Binder design notes: a helical minibinder for ribosome-binding factor A

The target is ribosome-binding factor A (RbfA) from Eubacteriales, a small protein that helps bacteria mature their small ribosomal subunit. The binder is a 70-residue minibinder. Structures and outcomes on this page are all computed, not measured, so real binding could turn out differently.

Target sequence: MPKTLRSGRLNEEIMREVSDIVKNGMKDPRISQMTSVLRAEVTRDLSFAKVYVSVYGDEAARKDTLEALVAARGYIRSELAKRLSLRRVPALIFVMDDSIEYAIHMSKLIDDVIQDDQHEEE
Starting design: DNDAVEELSAIALNMFYNGITSPEAIQRLADVVKSYSLDVQRKFLQMMQRQADEEPSIQRFRDRLARAIN

This is the structural model for those sequences.
Amino acid sequence: MPKTLRSGRLNEEIMREVSDIVKNGMKDPRISQMTSVLRAEVTRDLSFAKVYVSVYGDEAARKDTLEALVAARGYIRSELAKRLSLRRVPALIFVMDDSIEYAIHMSKLIDDVIQDDQHEEE
Amino acid sequence: DNDAVEELSAIALNMFYNGITSPEAIQRLADVVKSYSLDVQRKFLQMMQRQADEEPSIQRFRDRLARAIN
């Protein structure tokens, strides 16, 4: 069962390394101070990793932090690839335990895709 | 190309898992996807279908997105 064994190891490594990047590799204090990585689940085709996070704070602080995480996903992915010594790792999906009030702020993330290339250099 | 398909899919999945599935949000993403080539559009919908195959709860979101694109 190569896929199942490989997925289990990759999940653990992604969780560990993303947790360290979030805590120690980010300049944004909303990310480094208020965010805990709980687990990671790589999709079957290995294209995406769901990174489950807990964010402390009131609703406004949680929204700000999730926006910052999603905006930084390319940077975090690049750091993850370096730490795992891989040319390519799964793209990151950040999943929070309370997403109802976040819906409005994710519209800004869509706008970032429209303005695209220059922000991928983070 | 494949990088664009992955990025669009990551945006779509971040929307889905965080409850950003209003008709307005879906239309905004659809409009962005439509600015890419037809090949990218088809590959994006195929990628979203692969995710829906693995997690059935994604299927309605993917179908709504496909209708907005087509």

The starting design lays helix 1 across a groove on the target. One side of the groove is a helix carrying L66, V70, R73 and R77; the floor is strand residues F48 and K50 and the strand from A91 to M96. R88 sits in a loop nearby. At the start of binder helix 1, acidic residues meet target arginines: D3 pairs with R88, E6 with R77 and R88, and E7 with R73. Further along, S9 and L13 pack on F48, and L13 also reaches I93. N14 packs on V70 and I93 while hydrogen-bonding to the backbone of L92 and F94. Y17 lies over K50, I93 and V95, and N18 packs on L66 and hydrogen-bonds to the backbone of F94 and M96. Binder helix 3 adds a second, smaller contact: M47 and Q51 on F48, R50 and Q51 to D45, and E54 by T43 and R44. Just after it, E55 pairs with K50. Each design below is compared with the baseline, meaning the best design so far, which at first is this one.

Entry — D1S, binder against the target: a predicted regression from the baseline. D1 is in the loop before binder helix 1 and makes no steady contact with the target, and neither does S1. The contacts don't explain the drop. The baseline stays as it is.

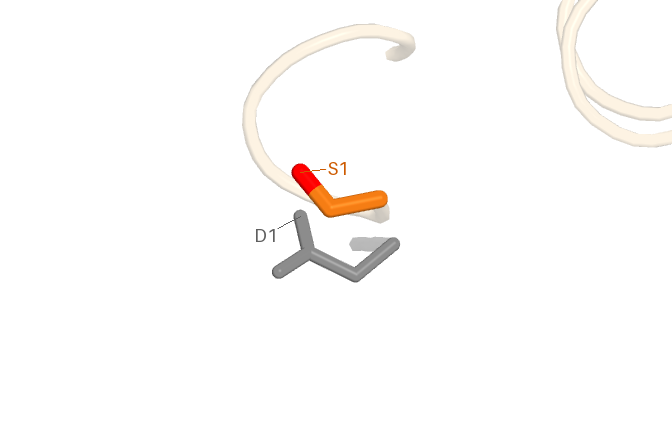
Close-up of D1S, old side chain gray and new one orange, with no target residue (blue) close enough to be drawn. Each close-up shows one of several predicted models, with close polar atoms joined by dashes; a bond that most other predictions lack is treated as absent in the text.

Q51W in the binder is expected to leave affinity for the target about where it was. In helix 3, Q51 hydrogen-bonds to target D45 and packs on F48. W51 gives up the hydrogen bond and spreads over F48, K50 and I93, but the pose shifts and R50 loses its salt bridge with D45. Probably the added aromatic packing and the lost polar contacts roughly cancel. The change is not kept.

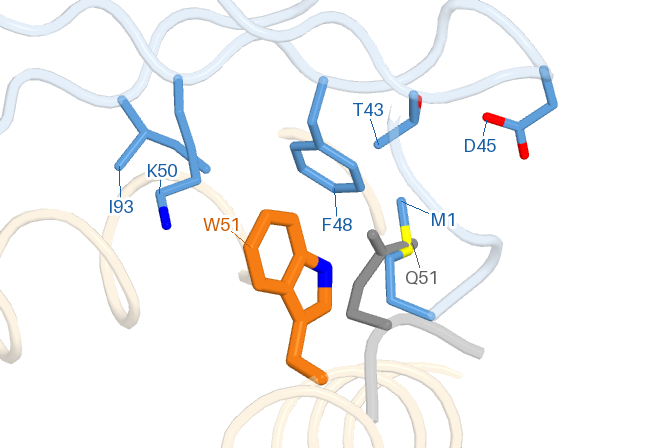
Close-up of Q51W with target residues M1, T43, D45, F48, K50 and I93.

With D1S/E6L/V32A in place, predicted binding to the target is about the same as for the baseline. E6 held salt bridges with target R77 and R88; L6 instead packs on F48 and A91. S1 still has no steady contact, and A32, in binder helix 2, only grazes I114. Greasy contact at position 6 may make up for the lost charge pairing, though the changes came together. The baseline stays.

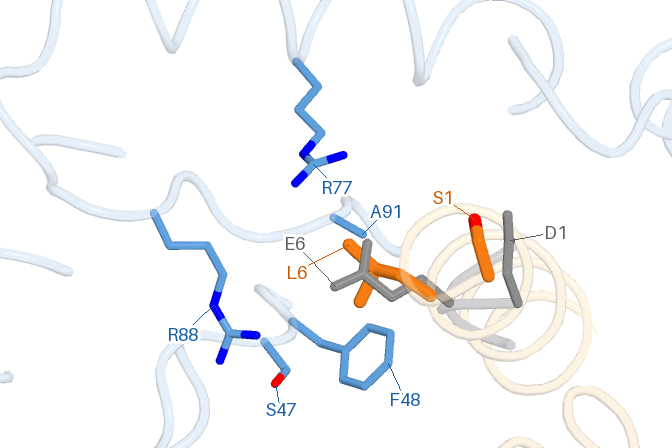
Close-up of E6L and D1S with target residues S47, F48, R77, R88 and A91.

Entry — E6Q, binder against the target: a predicted regression from the baseline. Q6 still hydrogen-bonds to target R77 and R88, adds one to the backbone of S47, and packs on S47, F48 and A91. But it is neutral, so the salt bridges are gone, and in helix 3 Q51 loses its hydrogen bond to D45 and E54 its packing on T43 and R44. The loss of charge beside arginines is a likely part of the cause. E6 stays in the baseline.

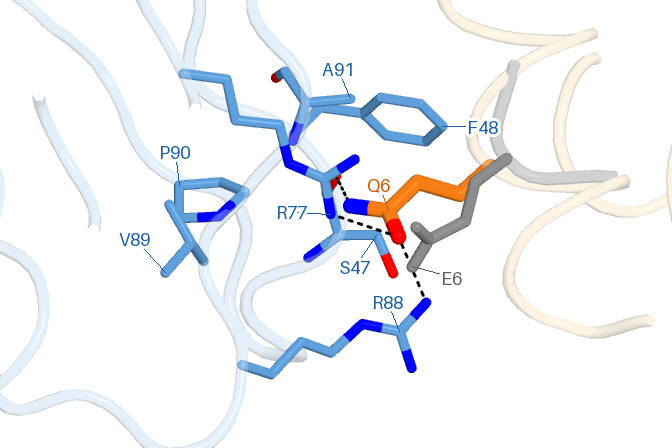
Close-up of E6Q with target residues S47, F48, R77, R88, V89, P90 and A91.

E7N/A10P/I20Q in the binder is expected to lower affinity for the target by a large margin. In the baseline E7 pairs with target R73, A10 lightly touches F48, R73, A91 and I93, and I20, in the loop after helix 1, has no steady contact. The model can't place the new side chains with any confidence. Proline disrupts helices, so A10P in the middle of helix 1 is a plausible culprit, but the changes were not tested apart. None is kept.

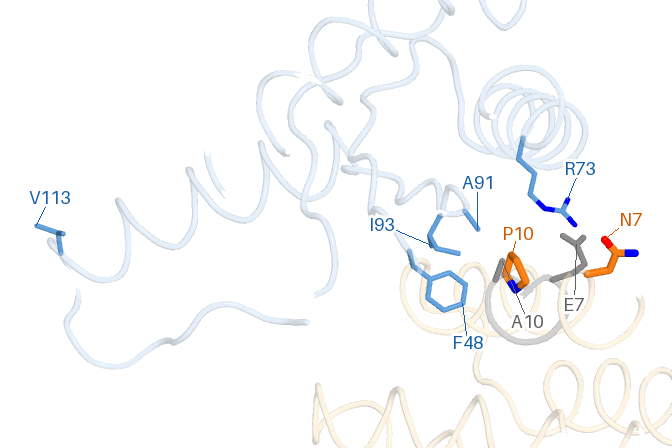
Close-up of A10P and E7N with target residues F48, R73, A91, I93 and V113.

With E54P in place, binding to the target is predicted to be far weaker than for the baseline. E54, in binder helix 3, packs on T43 and R44 and hydrogen-bonds to the backbone of R44. P54 comes without a trustworthy pose, so its contacts can't be read. Here the proline is the only change, and the likely reason is that it disturbs helix 3. The baseline keeps E54.

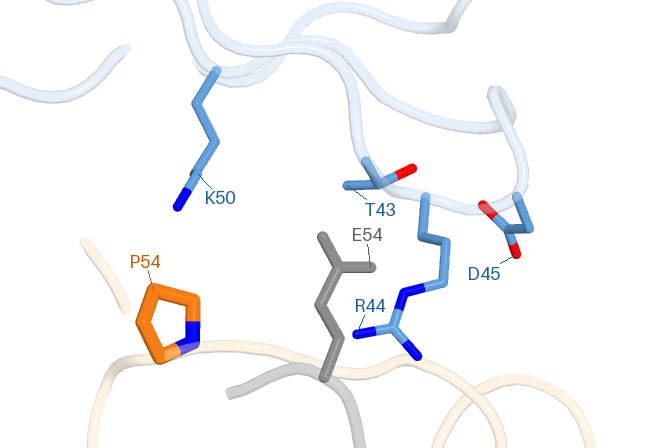
Close-up of E54P, laid onto the earlier design's pose, with target residues T43, R44, D45 and K50.

Entry — E6D, binder against the target: a predicted regression from the baseline. Aspartate keeps the negative charge of E6 on a shorter side chain. The pose shifts, and D6 only brushes F48 and R77 where E6 had salt bridges with R77 and R88. It probably can't reach the arginines well. E6 stays.

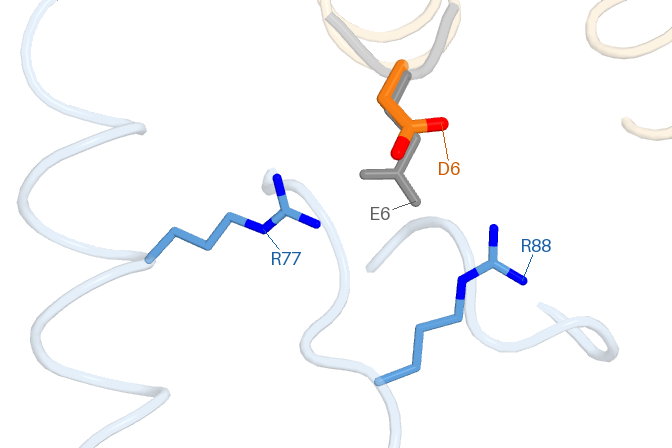
Close-up of E6D with target residues R77 and R88.

E6L/E7D/Y17F in the binder is expected to raise affinity for the target. L6 trades the salt bridges with R77 and R88 for packing on F48 and A91. D7 keeps the salt bridge with R73, and F17 keeps Y17's packing on K50, I93 and V95 without the hydroxyl. E55 loses its salt bridge with K50. The gain may come from a greasier helix 1 that still holds R73, but no single change can be credited. All three go into the baseline.

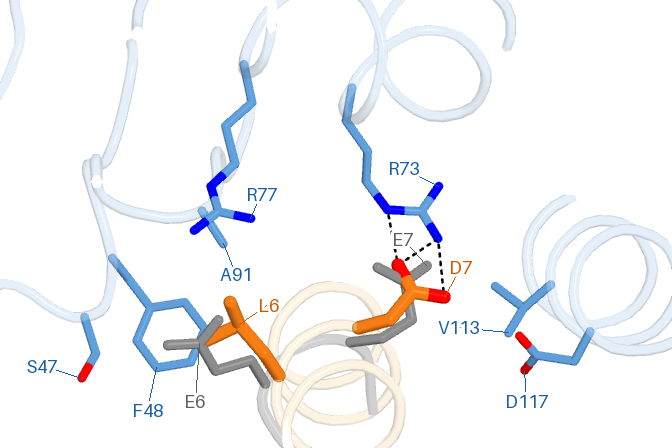
Close-up of E6L and E7D with target residues S47, F48, R73, R77, A91, V113 and D117.

With N14L in place, binding to the target is predicted to be far weaker than for the baseline. N14 packs on V70 and I93 and hydrogen-bonds to the backbone of L92 and F94. L14 packs on V70 alone, in a shifted pose. E55 regains its salt bridge with K50, which doesn't rescue the design. Leucine can't hydrogen-bond through its side chain, which likely leaves the strand's backbone unsatisfied. The baseline keeps N14.

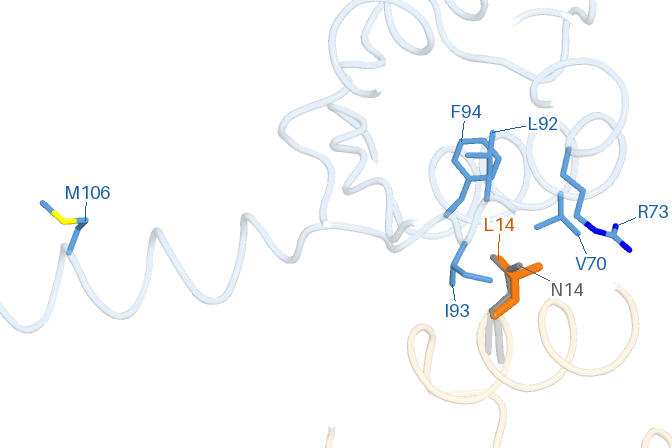
Close-up of N14L with target residues V70, R73, L92, I93, F94 and M106.

Entry — L29I/R50Y/Q51Y, binder against the target: a large predicted regression from the baseline. L29, in helix 2, has no steady target contact; in helix 3, R50 sits loosely by D45, while Q51 hydrogen-bonds to D45 and packs on F48. The new side chains have no reliable pose. Losing R50's positive charge near D45 may hurt, but the blame can't be divided. The baseline is unchanged.

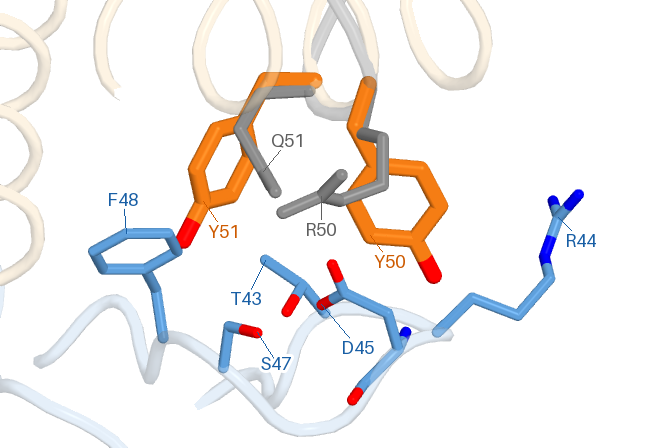
Close-up of Q51Y and R50Y, laid onto the earlier design's pose, with target residues T43, R44, D45, S47 and F48.

V32A in the binder is expected to leave affinity for the target intact. V32, in helix 2, packs on target I114 in this baseline, and the smaller A32 loses that contact. The contact is probably too peripheral to matter much. V32 stays.

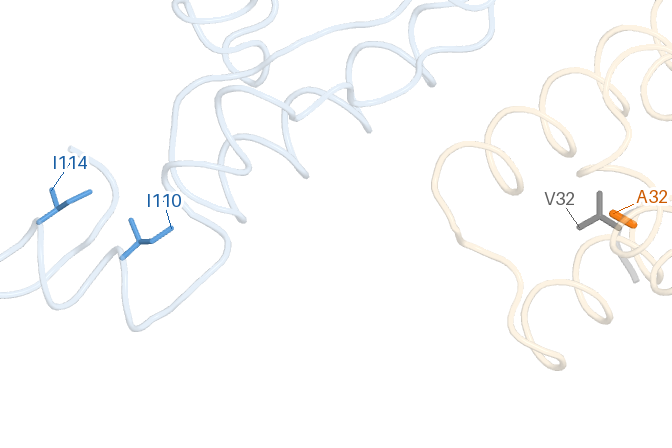
Close-up of V32A with target residues I110 and I114.

With N14T in place, binding to the target is predicted to be stronger than for the baseline. T14 packs on F94 and hydrogen-bonds to its backbone, giving up N14's contacts with V70, I93 and the backbone of L92. As the pose shifts, D3 gains a salt bridge with R77 and A10 packs on A91, while L6 leaves A91 and helix 3 loses hydrogen bonds from Q51 to D45 and from E54 to the backbone of R44. Threonine is small yet polar, which seems to suit a tight spot against a strand. T14 joins the baseline.

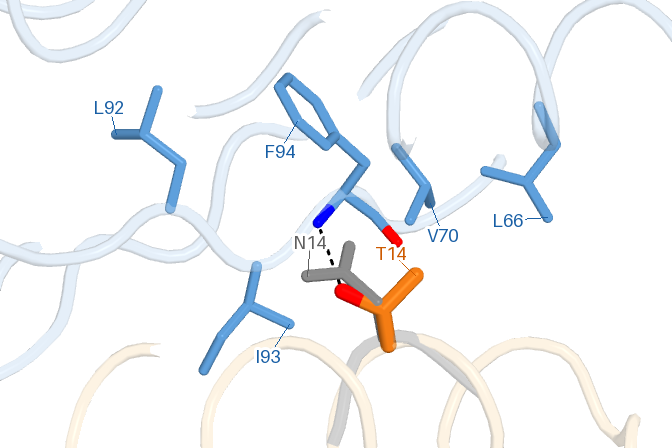
Close-up of N14T, the old binder laid onto the new pose, with target residues L66, V70, L92, I93 and F94.

Entry — A10Y, binder against the target: a large predicted regression from the baseline. A10 packs on F48 and A91. Y10 touches far more, packing on F48, R73, A91, L92, I93 and V113 and hydrogen-bonding to the backbone of L92. But the pose shifts, and the salt bridges from D3 to R77 and D7 to R73 are lost, as is L6's packing on F48. The bulky ring probably pushes helix 1 out of its place. A10 stays.

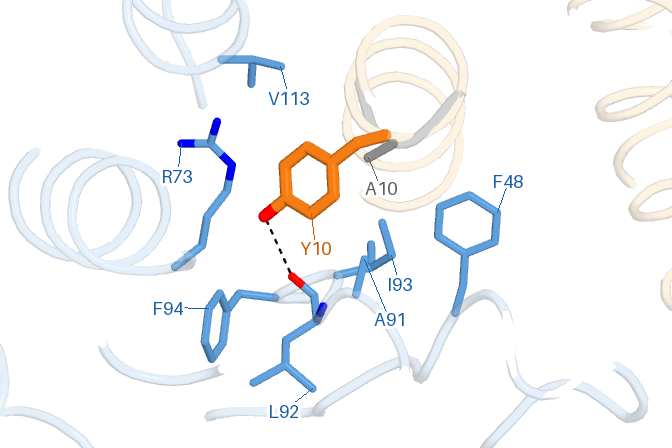
Close-up of A10Y, the old binder laid onto the new pose, with target residues F48, R73, A91, L92, I93, F94 and V113.

D1S in the binder, now on the newer baseline, is expected to leave affinity for the target intact. Neither D1 nor S1 has a steady target contact. The pose moves a little and A10 loses its packing on A91, with no clear cost. The baseline keeps D1.

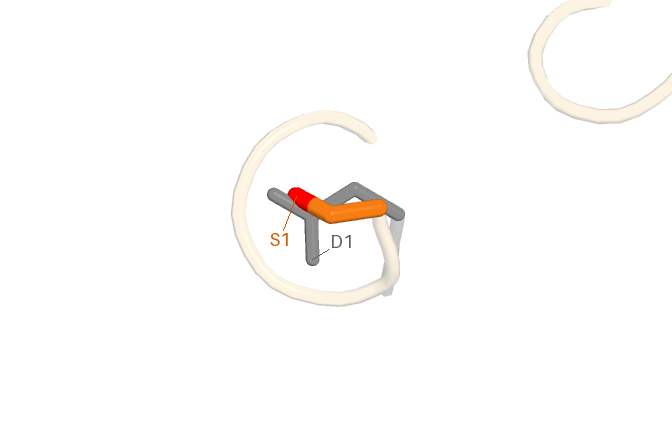
Close-up of D1S, with no target residue close enough to be drawn.

With L6K/D7T/L13F in place, binding to the target is predicted to be far weaker than for the baseline. L6 packs on F48, D7 pairs with R73, and L13 packs on F48 and I93; the replacements have no dependable pose. K6 puts positive charge near target arginines and T7 removes the negative charge facing R73, so charge is a reasonable suspect, though L13F could contribute too. None is carried forward.

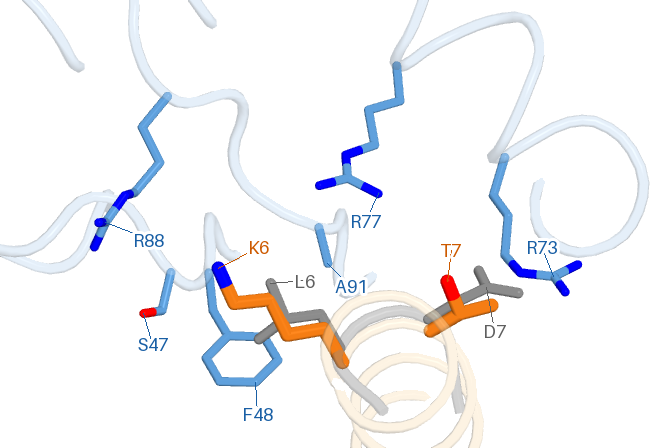
Close-up of L6K and D7T with target residues S47, F48, R73, R77, R88 and A91.

Entry — I11L, binder against the target: a predicted improvement on the baseline. I11, in helix 1, packs on R73; L11 only lightly touches V70 and R73 after a shift in pose. The listed contacts, if anything, get thinner, so they don't explain the gain. L11 joins the baseline.

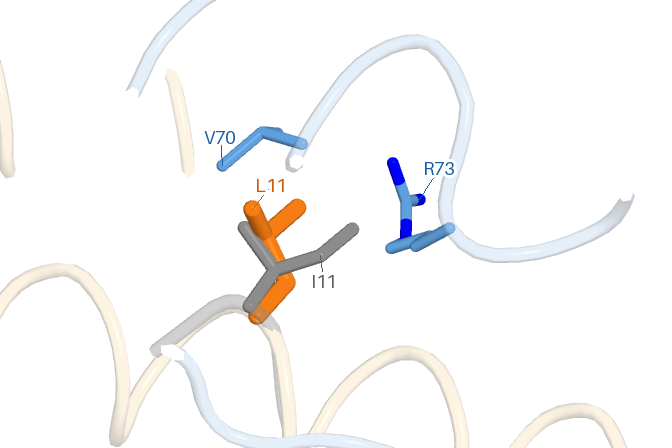
Close-up of I11L with target residues V70 and R73.

N18F in the binder is expected to lower affinity for the target by a large margin. N18 packs on L66 and hydrogen-bonds to the backbone of F94 and M96. F18 packs on L66, F94, V95 and M96, and neighbors L11, F17 and I20 gain contacts as well, but the hydrogen bonds are gone. Their loss is the likely reason, since the phenyl ring has nothing to replace them with. N18 stays.

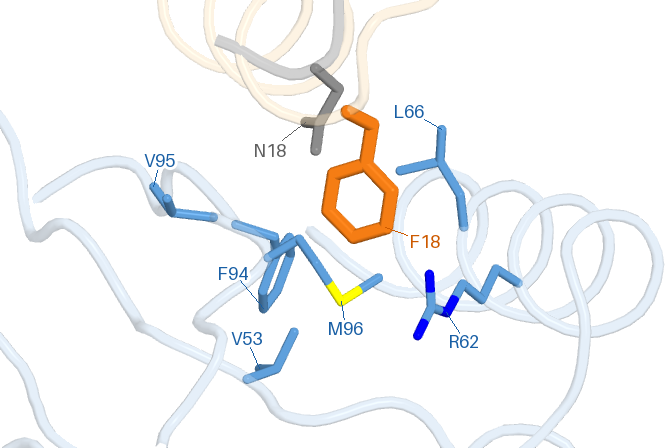
Close-up of N18F with target residues V53, R62, L66, F94, V95 and M96.

With N18R in place, binding to the target is again predicted to be far weaker than for the baseline. Arginine is polar, but it is much longer than asparagine and charged, and the model finds no pose worth trusting. Size or charge may be the problem at this spot. The baseline keeps N18.

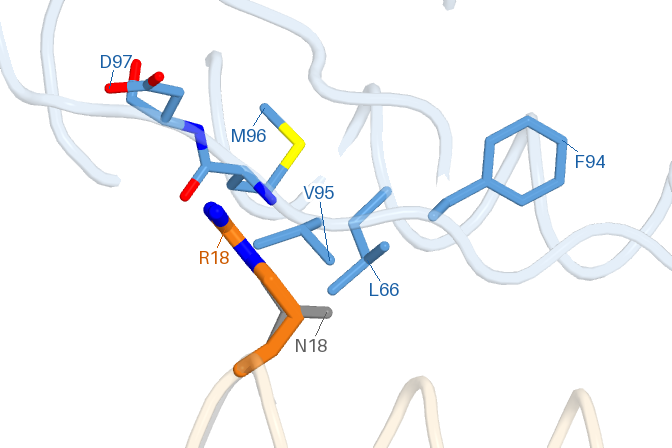
Close-up of N18R, laid onto the earlier design's pose, with target residues L66, F94, V95, M96 and D97.

Entry — L6R/L11E/V32A, binder against the target: a large predicted regression from the baseline. L6 packs on S47 and F48; R6 packs on R77 and A91, with its positive charge close to that of R77. E11 only grazes R73, and position 32 has no steady contact before or after. The salt bridges from D3 to R77 and D7 to R73 disappear, along with A10's packing on A91. Repulsion between R6 and R77 is a likely part of it, though the changes came together. The baseline stands.

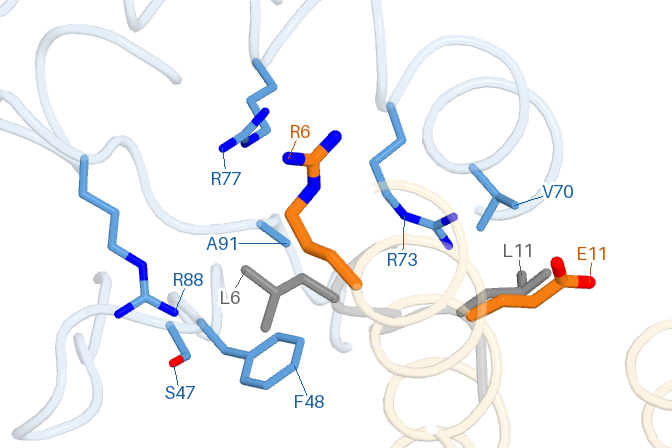
Close-up of L6R and L11E with target residues S47, F48, V70, R73, R77, R88 and A91.

The best design overall is therefore the starting one with E6L/E7D/I11L/N14T/Y17F, and its predicted affinity is far higher than the start's.

Final design: DNDAVLDLSALALTMFFNGITSPEAIQRLADVVKSYSLDVQRKFLQMMQRQADEEPSIQRFRDRLARAIN

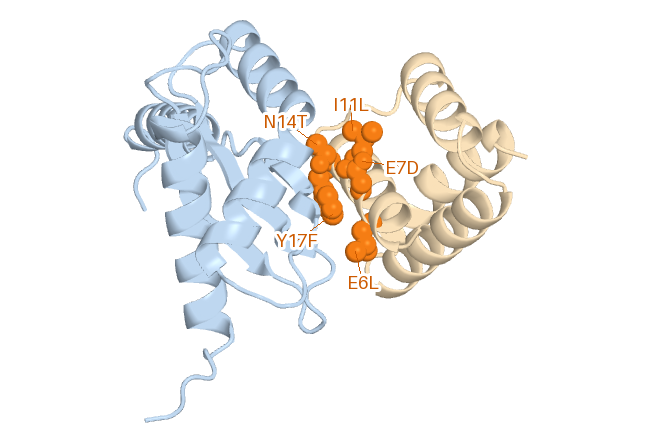
The whole final complex, target pale blue and binder pale orange, with the side chains that differ from the start as orange spheres.

What the predictions favor for this target is a snug helix 1 that is greasy toward the strands, acidic toward the arginines and polar where it meets strand backbone. Position 18 wants asparagine, for its hydrogen bonds to the backbone of F94 and M96; both phenylalanine and arginine do badly there. Position 14 wants a small polar side chain: threonine is favored over asparagine, and leucine fails. Position 10 should stay small, as tyrosine costs a lot even while adding contacts. Position 6 works as leucine on F48 or as glutamate pairing with R77 and R88, while glutamine and aspartate fall short of glutamate; positive charge there looks risky, though it was only tried alongside other changes. Acidic residues at 3 and 7 pair with R77 and R73 in the final model, and designs that lose the pairing at 7 do poorly, always with other things changing too. F17 keeps the packing on K50 and V95, and leucine at 11 helps for reasons the contacts don't show. In helix 3, M47 and Q51 rest on F48, and tryptophan at 51 is tolerated in the starting design. Avoid proline at 54, and probably at 10. Positions 1 and 32 sit at the margins and offer little to gain from the changes tried.